Interviewer: The target is a DUF1090 family protein from Cobetia.

Target sequence: MPLIAMGLSALASSVSAASPELVTGCQDKADSIKQELEDANAQGNAHKVEGLKKALAAVENGCDESTLHKEREQKIREREEEVGERRQELEDALSDGDKDKIEKKEKKLTEAQKALSEARGELAVDGSL

Starting minibinder: REQAVRLLKQIKRKIRQAKAAGSPDDTEYYESFFARVLAGELQVARRAGDPEAARQMLERARQ

The predicted pose of the binder on its target:
């Protein structure tokens, strides 16, 4: 028995780190609803069972997780573009040697970097603010 | 990304020019400036979840 389990673990390892977060969110939501449905059935709570079946069908009909991840990825791309523009502006200011411009562009770059870091943190925290 | 390394190298070029000109005030100015910009770029790379990219950026910026 342990040798067979060892082989299954190796397969899981070969799938390693491909970016599974999107699938995990949808599956976790569906699994949680299924658990609540089992509990409601055991309690004989027909109204809760009906509500949970509707919730499960909504998840199975279309996973909102992919829409959420697309919106967050778009926000991150927009922040990356802003950082790139501020980097270019700072490079231009450095070429001019105008210290007042250099300080202004550095400040804008720092603000854009902070916004990018915050946007990336939102993705990692699954949308909690 | 490549842009970040190019920016840091441009600042290092300013440091070298200030040292060659014998200007300690400009040298200190651009050295302080380099440290601040590097810290911001490392934080961005770390928040991308890519510690290897942050390490490579630090190594390339030191050259």
């Amino acid at each position: 028995m342990p040798l067979i389990a060892m082989g299954l673990s190796a397969l899981a390892s070969s799938v390693s780190a491909a970016s599974p977060e999107l699938v995990t969110g949808c599956q976790d939501k569906a699994d949680s609803i299924k658990q609540e449905l089992e509990d409601a059935n055991a309690q004989g709570n027909a109204h809760k069972v009906e509500g949970l079946k509707k919730a499960l069908a909504a998840v199975e009909n279309g996973c909102d997780e992919s829409t959420l991840h697309k919106e967050r990825e778009q926000k991150i791309r927009e922040r990356e573009e802003e950082v790139g523009e501020r980097r270019q502006e700072l490079e231009d200011a450095l070429s001019d040697g105008d210290k007042d411009k250099i300080e202004k562009k550095e400040k804008k770059l720092t603000e854009a970097q902070k916004a990018l870091s915050e946007a990336r943190g939102e993705l990692a925290v699954d949308g909690s603010l | 990304r490549e842009q970040a390394v190019r920016l840091l190298k441009q600042i290092k070029r300013k440091i070298r020019q200030a040292k060659a000109a014998g200007s300690p005030d400009d040298t200190e100015y651009y050295e302080s400036f380099f440290a601040r910009v590097l810290a911001g770029e490392l934080q961005v790379a770390r928040r991308a979840g890519d510690p290897e990219a942050a390490r490579q950026m630090l190594e390339r910026a030191r050259q």

Designer: All structures and changes in binding here are computed, not measured.

Interviewer: What does p.Phe33Leu do in the binder's second helix?

Designer: It is predicted to stabilize the complex and becomes the current lead. Leucine keeps phenylalanine's contacts with target Ile102 and Glu106 but gives up Leu90 and Leu94. Binder Tyr30 now meets target Leu94, and binder Tyr29 hydrogen-bonds to the target's Lys99 backbone, so the smaller side chain may let its neighbours settle closer.

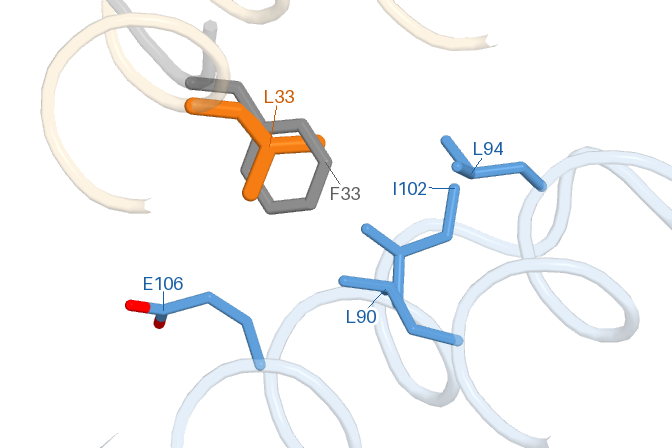
Binder p.Phe33Leu, old side chain gray and new orange, with target Leu90, Leu94, Ile102 and Glu106 in blue. Dashes in these pictures mark polar contacts in a single prediction; a bond that most other predictions lack is treated as absent in the text.

Interviewer: What about adding p.Gln10Ser, p.Tyr29Asp and p.Arg47Tyr?

Designer: Predicted binding holds level, so the lead stays. Ser10, in the first helix, hydrogen-bonds to target Glu91 but loses Leu94 and Ser95. Asp29 trades tyrosine's contacts with target Lys99 for a salt bridge, and position 47 moves from target Ser117 to Arg120 and Gly121. Gains and losses may cancel.

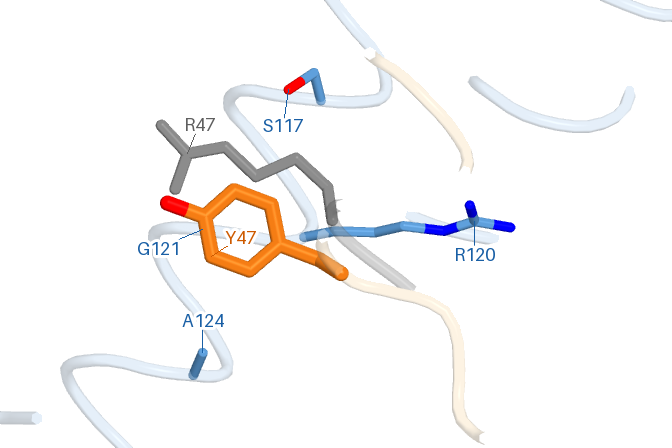
Binder p.Arg47Tyr with target Ser117, Arg120 and Gly121.

Interviewer: And p.Leu7Phe, p.Tyr30Gln and p.Arg47Lys?

Designer: A large predicted loss. Phe7 reaches target Leu109 instead of Leu90, while binder Gln3 leaves target Gly84 and Arg87, perhaps because the ring displaces the first helix. Gln30 has no steady contact, and Lys47 lacks the hydrogen bond to target Ser117. No single replacement can be blamed.

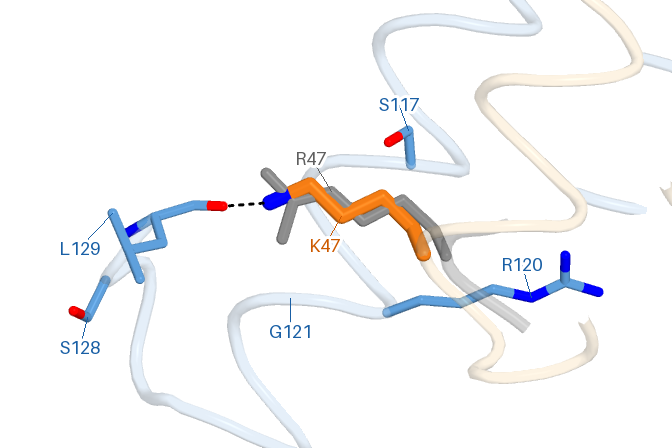
Binder p.Arg47Lys with target Ser117, Arg120 and Gly121.

Interviewer: How does p.Gln3His fare, early in the first helix?

Designer: The modelled interaction is about as strong. Histidine still lies against target Arg87 but loses glutamine's contact and backbone hydrogen bond with Gly84, which therefore seem dispensable.

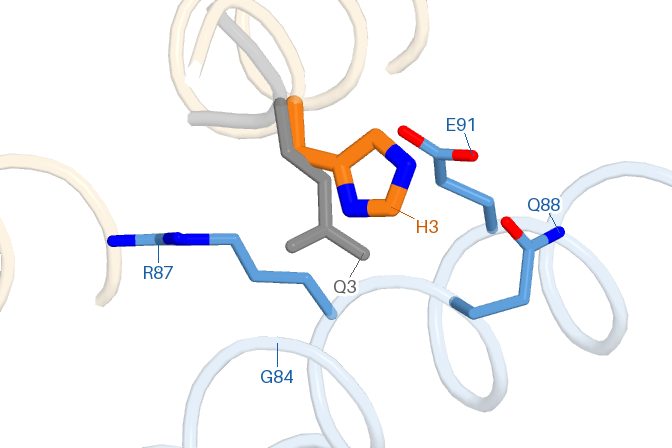
Binder p.Gln3His with target Gly84 and Arg87.

Interviewer: What happens with p.Asp26Tyr, p.Val44Trp and p.Ala48Asp along the second helix?

Designer: They are predicted to destabilize the complex greatly. Tyr26 forfeits the salt bridge to target Lys99, and Trp44 loses target Gln113. Asp48 pairs with target Arg120, which alanine touched, but also approaches the negative Glu80. Lost attraction, bulk and repulsion could all contribute.

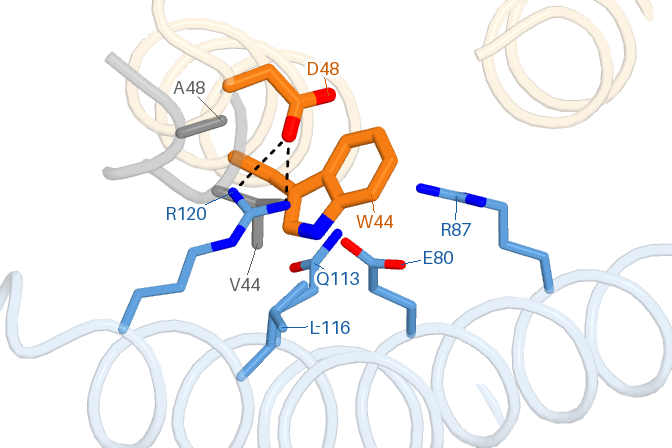
Binder p.Val44Trp and p.Ala48Asp with target Glu80, Gln113, Leu116 and Arg120.

Interviewer: And p.Tyr30Arg alone?

Designer: The modelled interaction gets much weaker. Tyrosine rested on target Leu94, whereas arginine forms a salt bridge with Glu106, touches Leu109 and hydrogen-bonds to Thr110. The binder sits differently, so these contacts apparently come at the expense of a better arrangement.

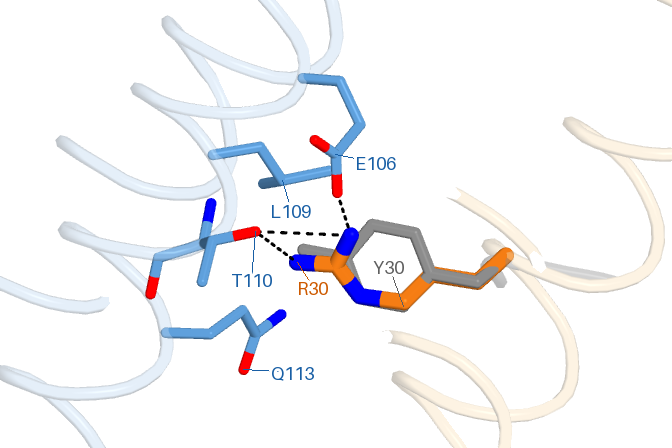
Binder p.Tyr30Arg, with the old binder overlaid on the new pose, near target Glu106, Leu109 and Thr110.

Interviewer: What of p.Leu7Phe with p.Glu41Lys and p.Ala48Ser?

Designer: The predicted loss is large, and the binder cannot be placed reliably. In the current lead, Glu41 forms a salt bridge with target Arg87 and a hydrogen bond with Gln113. Lysine might repel that arginine, but its effect is not isolated.

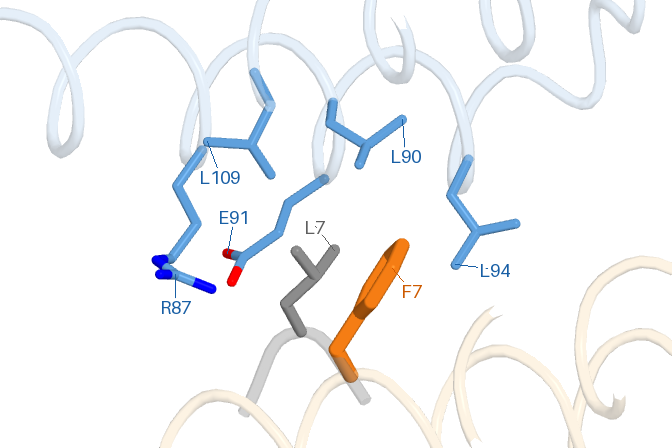
Binder p.Leu7Phe with target Arg87, Leu90 and Glu91.

Interviewer: What does p.Ala48Leu do?

Designer: Predicted stability is essentially unchanged. Leucine loses alanine's contact with target Arg120, and binder Tyr30 leaves target Leu94, suggesting that neither contact is essential.

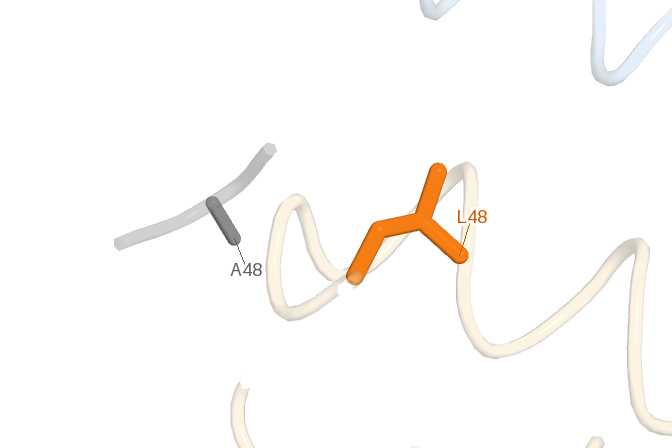
Binder p.Ala48Leu, with the old binder overlaid on the new pose and no target residue near enough to draw.

Interviewer: And next door, p.Arg47Gln?

Designer: There is no clear predicted change. Glutamine keeps arginine's contacts with target Ser117, adds a hydrogen bond to its backbone and touches Arg120, while binder Tyr30 loses target Leu94. Extra contacts need not bring a gain.

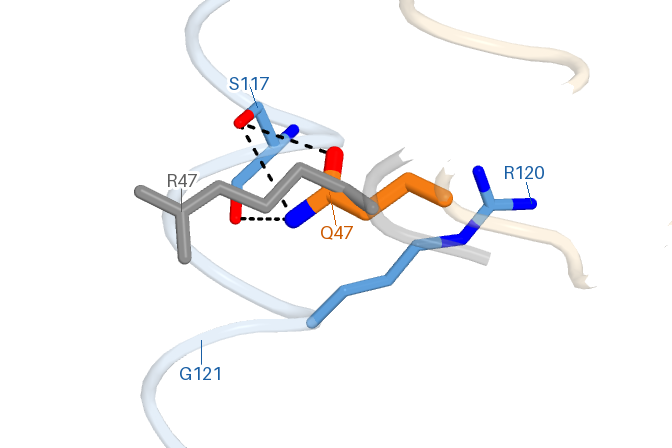
Binder p.Arg47Gln with target Ser117 and Arg120.

Interviewer: How about p.Asp26Gly, p.Gly40Gln and p.Glu41Ser?

Designer: This variant is predicted to destabilize the complex severely, with no dependable binding geometry. It removes the acids that pair with target Lys99 and Arg87, a plausible cause, though glycine could also loosen the helix and Gln40 adds bulk near target Gln113.

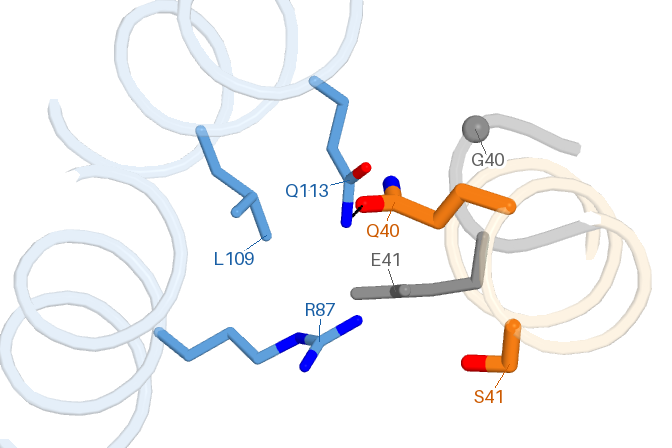
Binder p.Glu41Ser and p.Gly40Gln with target Arg87, Leu109 and Gln113.

Interviewer: What follows from p.Gln43Glu?

Designer: Modelled binding stays much the same. Either side chain only grazes target Ser117, and binder Tyr30 again leaves target Leu94. The current lead still carries just p.Phe33Leu.

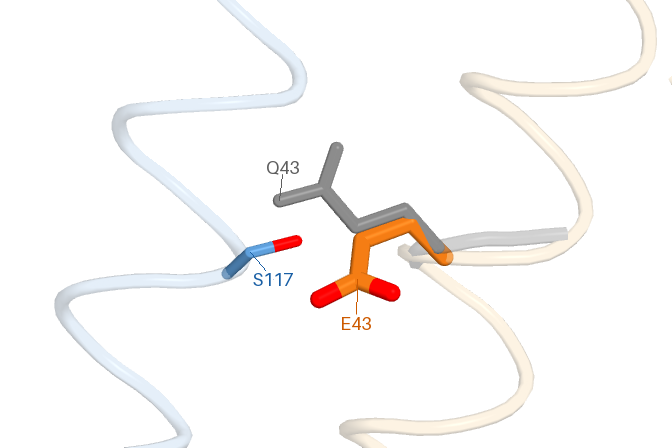
Binder p.Gln43Glu with target Ser117.

Interviewer: And p.Arg1Ser, p.Leu7Val and p.Arg47Glu?

Designer: The modelled interaction gets stronger, and all three enter the current lead. At the binder's tip, Ser1 removes a positive charge near target Arg120, possibly easing repulsion. Val7 retains leucine's contacts with target Arg87, Leu90 and Glu91, and Glu47 retains arginine's with Ser117. Binder Arg6 gains packing against target Glu91, while binder Tyr30 loses target Leu94. The credit belongs to the combination.

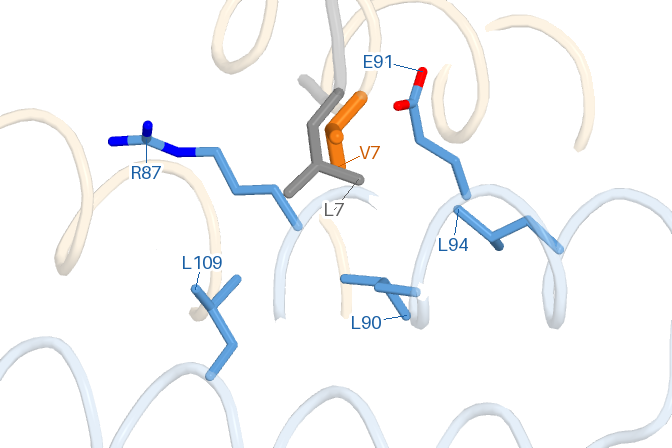
Binder p.Leu7Val with target Arg87, Leu90 and Glu91.

Interviewer: From there, what does p.Glu47Tyr do?

Designer: It is predicted to be about neutral, so Glu47 stays. Tyrosine exchanges the hydrogen bond to target Ser117 for broader contact across Ser117, Arg120 and Gly121. This position seems tolerant of varied chemistry.

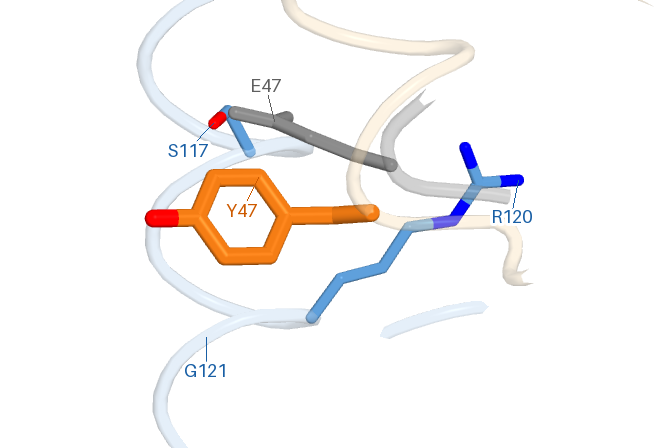
Binder p.Glu47Tyr with target Ser117, Arg120 and Gly121.

Interviewer: And p.Val44Asp?

Designer: Expected binding hardly moves. Valine nestles against target Gln113 and Leu116, its backbone hydrogen-bonding to Arg120. Aspartate instead forms salt bridges with target Arg87 and Arg120, which may compensate.

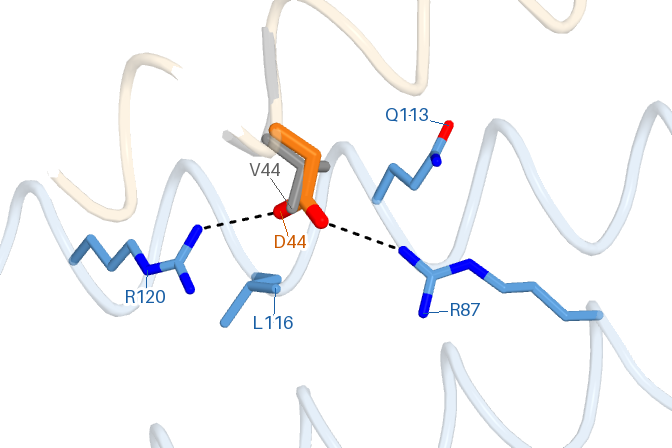
Binder p.Val44Asp with target Arg87, Gln113, Leu116 and Arg120.

Interviewer: What about p.Ser1Phe, p.Asp26Ala and p.Leu33Arg?

Designer: Together they bring a large predicted loss. Phe1, like serine, only brushes target Arg87. Arg33 adds salt bridges to target Glu103 and Glu106, but Ala26 loses the one to Lys99. That loss, or putting a charge against the target's hydrophobic Ile102, may outweigh the additions.

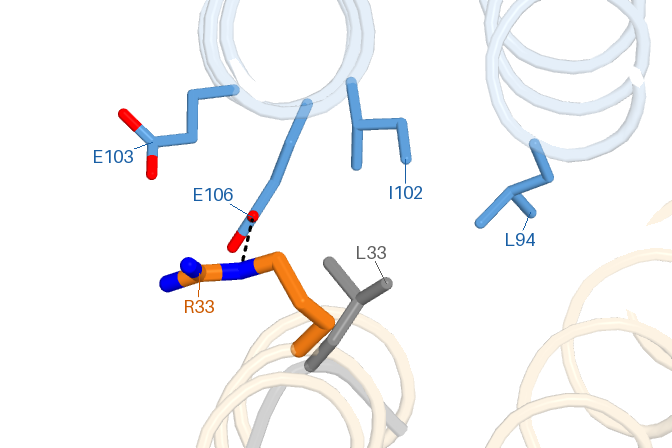
Binder p.Leu33Arg with target Ile102, Glu103 and Glu106.

Interviewer: How do p.Gln10Lys, p.Lys14Tyr and p.Tyr29Phe compare?

Designer: They roughly match the current lead in predicted stability. Lys10 swaps a backbone hydrogen bond for a salt bridge at target Glu91, and Tyr14 preserves lysine's contacts with target Leu94. Phe29 loses the hydrogen bond to target Lys99 but still touches it and reaches Glu103.

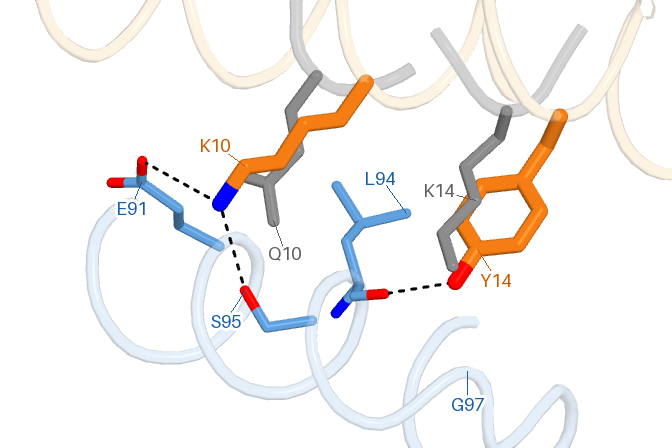
Binder p.Gln10Lys and p.Lys14Tyr with target Glu91, Leu94 and Ser95.

Interviewer: And p.Val7Ile, p.Tyr29Phe and p.Gly40Ser?

Designer: No appreciable gain or loss is predicted. Ile7 meets the same target residues as valine. Phe29 trades its hydrogen bond for contact with target Ile102 and Glu103, and Ser40 hydrogen-bonds to target Gln113, which glycine scarcely reached. Reduced packing along the binder's first helix may offset this.

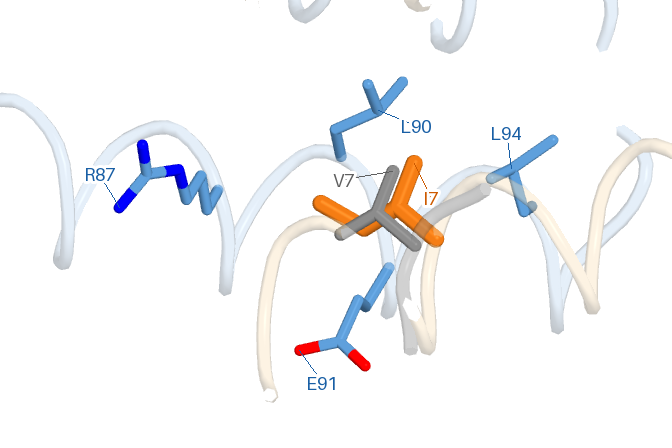
Binder p.Val7Ile with target Arg87, Leu90 and Glu91.

Interviewer: What about p.Val7Ile with p.Gln10Lys and p.Gly40Ala?

Designer: The modelled interaction is again similar, and the lead stays. Ile7 preserves valine's contacts, while Lys10 loses the hydrogen bond to the target's Glu91 backbone, here without forming a salt bridge. Ala40 only skims target Gln113, and binder Leu33 slips off target Ile102.

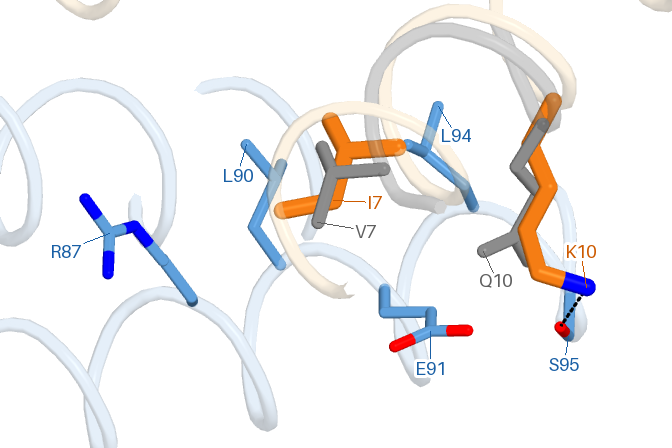
Binder p.Val7Ile and p.Gln10Lys with target Arg87, Leu90, Glu91, Leu94 and Ser95.

Interviewer: Which variant ranks best overall?

Designer: The one combining p.Phe33Leu with p.Arg1Ser, p.Leu7Val and p.Arg47Glu. It shows a large predicted gain over the start, with a confidently modelled interface.

Its sequence: SEQAVRVLKQIKRKIRQAKAAGSPDDTEYYESLFARVLAGELQVAREAGDPEAARQMLERARQ

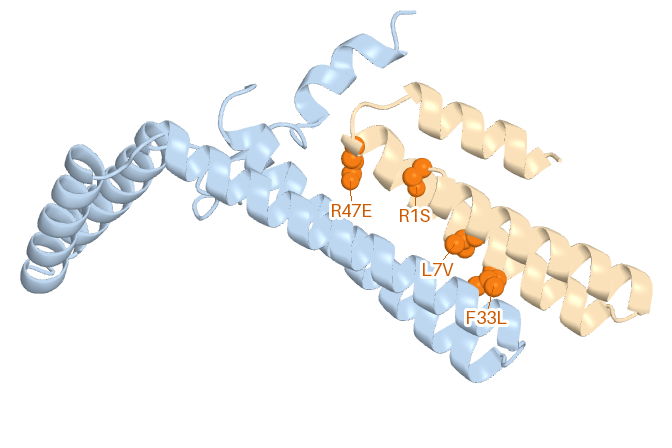
The whole complex, target pale blue and binder pale orange, with side chains that differ from the start as orange spheres.

Interviewer: What does this target want from a binder?

Designer: The predictions favor modest aliphatic side chains at the centre: valine or isoleucine at binder position 7 against target Leu90, Ile11 against target Leu94, and Leu33 against target Ile102. Around them, binder Arg6, Asp26, Arg36 and Glu41 pair with target Glu91, Lys99, Glu106 and Arg87, respectively. Both binder acids look worth keeping, since every variant lacking either shows a large predicted loss, though always alongside other replacements.

Binder positions 3, 10, 14, 29 and 47 contact the target but accept alternatives, and position 44 takes valine or aspartate. The predictions argue against arginine at binder position 30, where tyrosine is the safer choice. Less certainly, because they appear only in combinations, they disfavor Phe7, Arg33, Trp44 and charges placed near like charges, as with binder Arg1 or Asp48.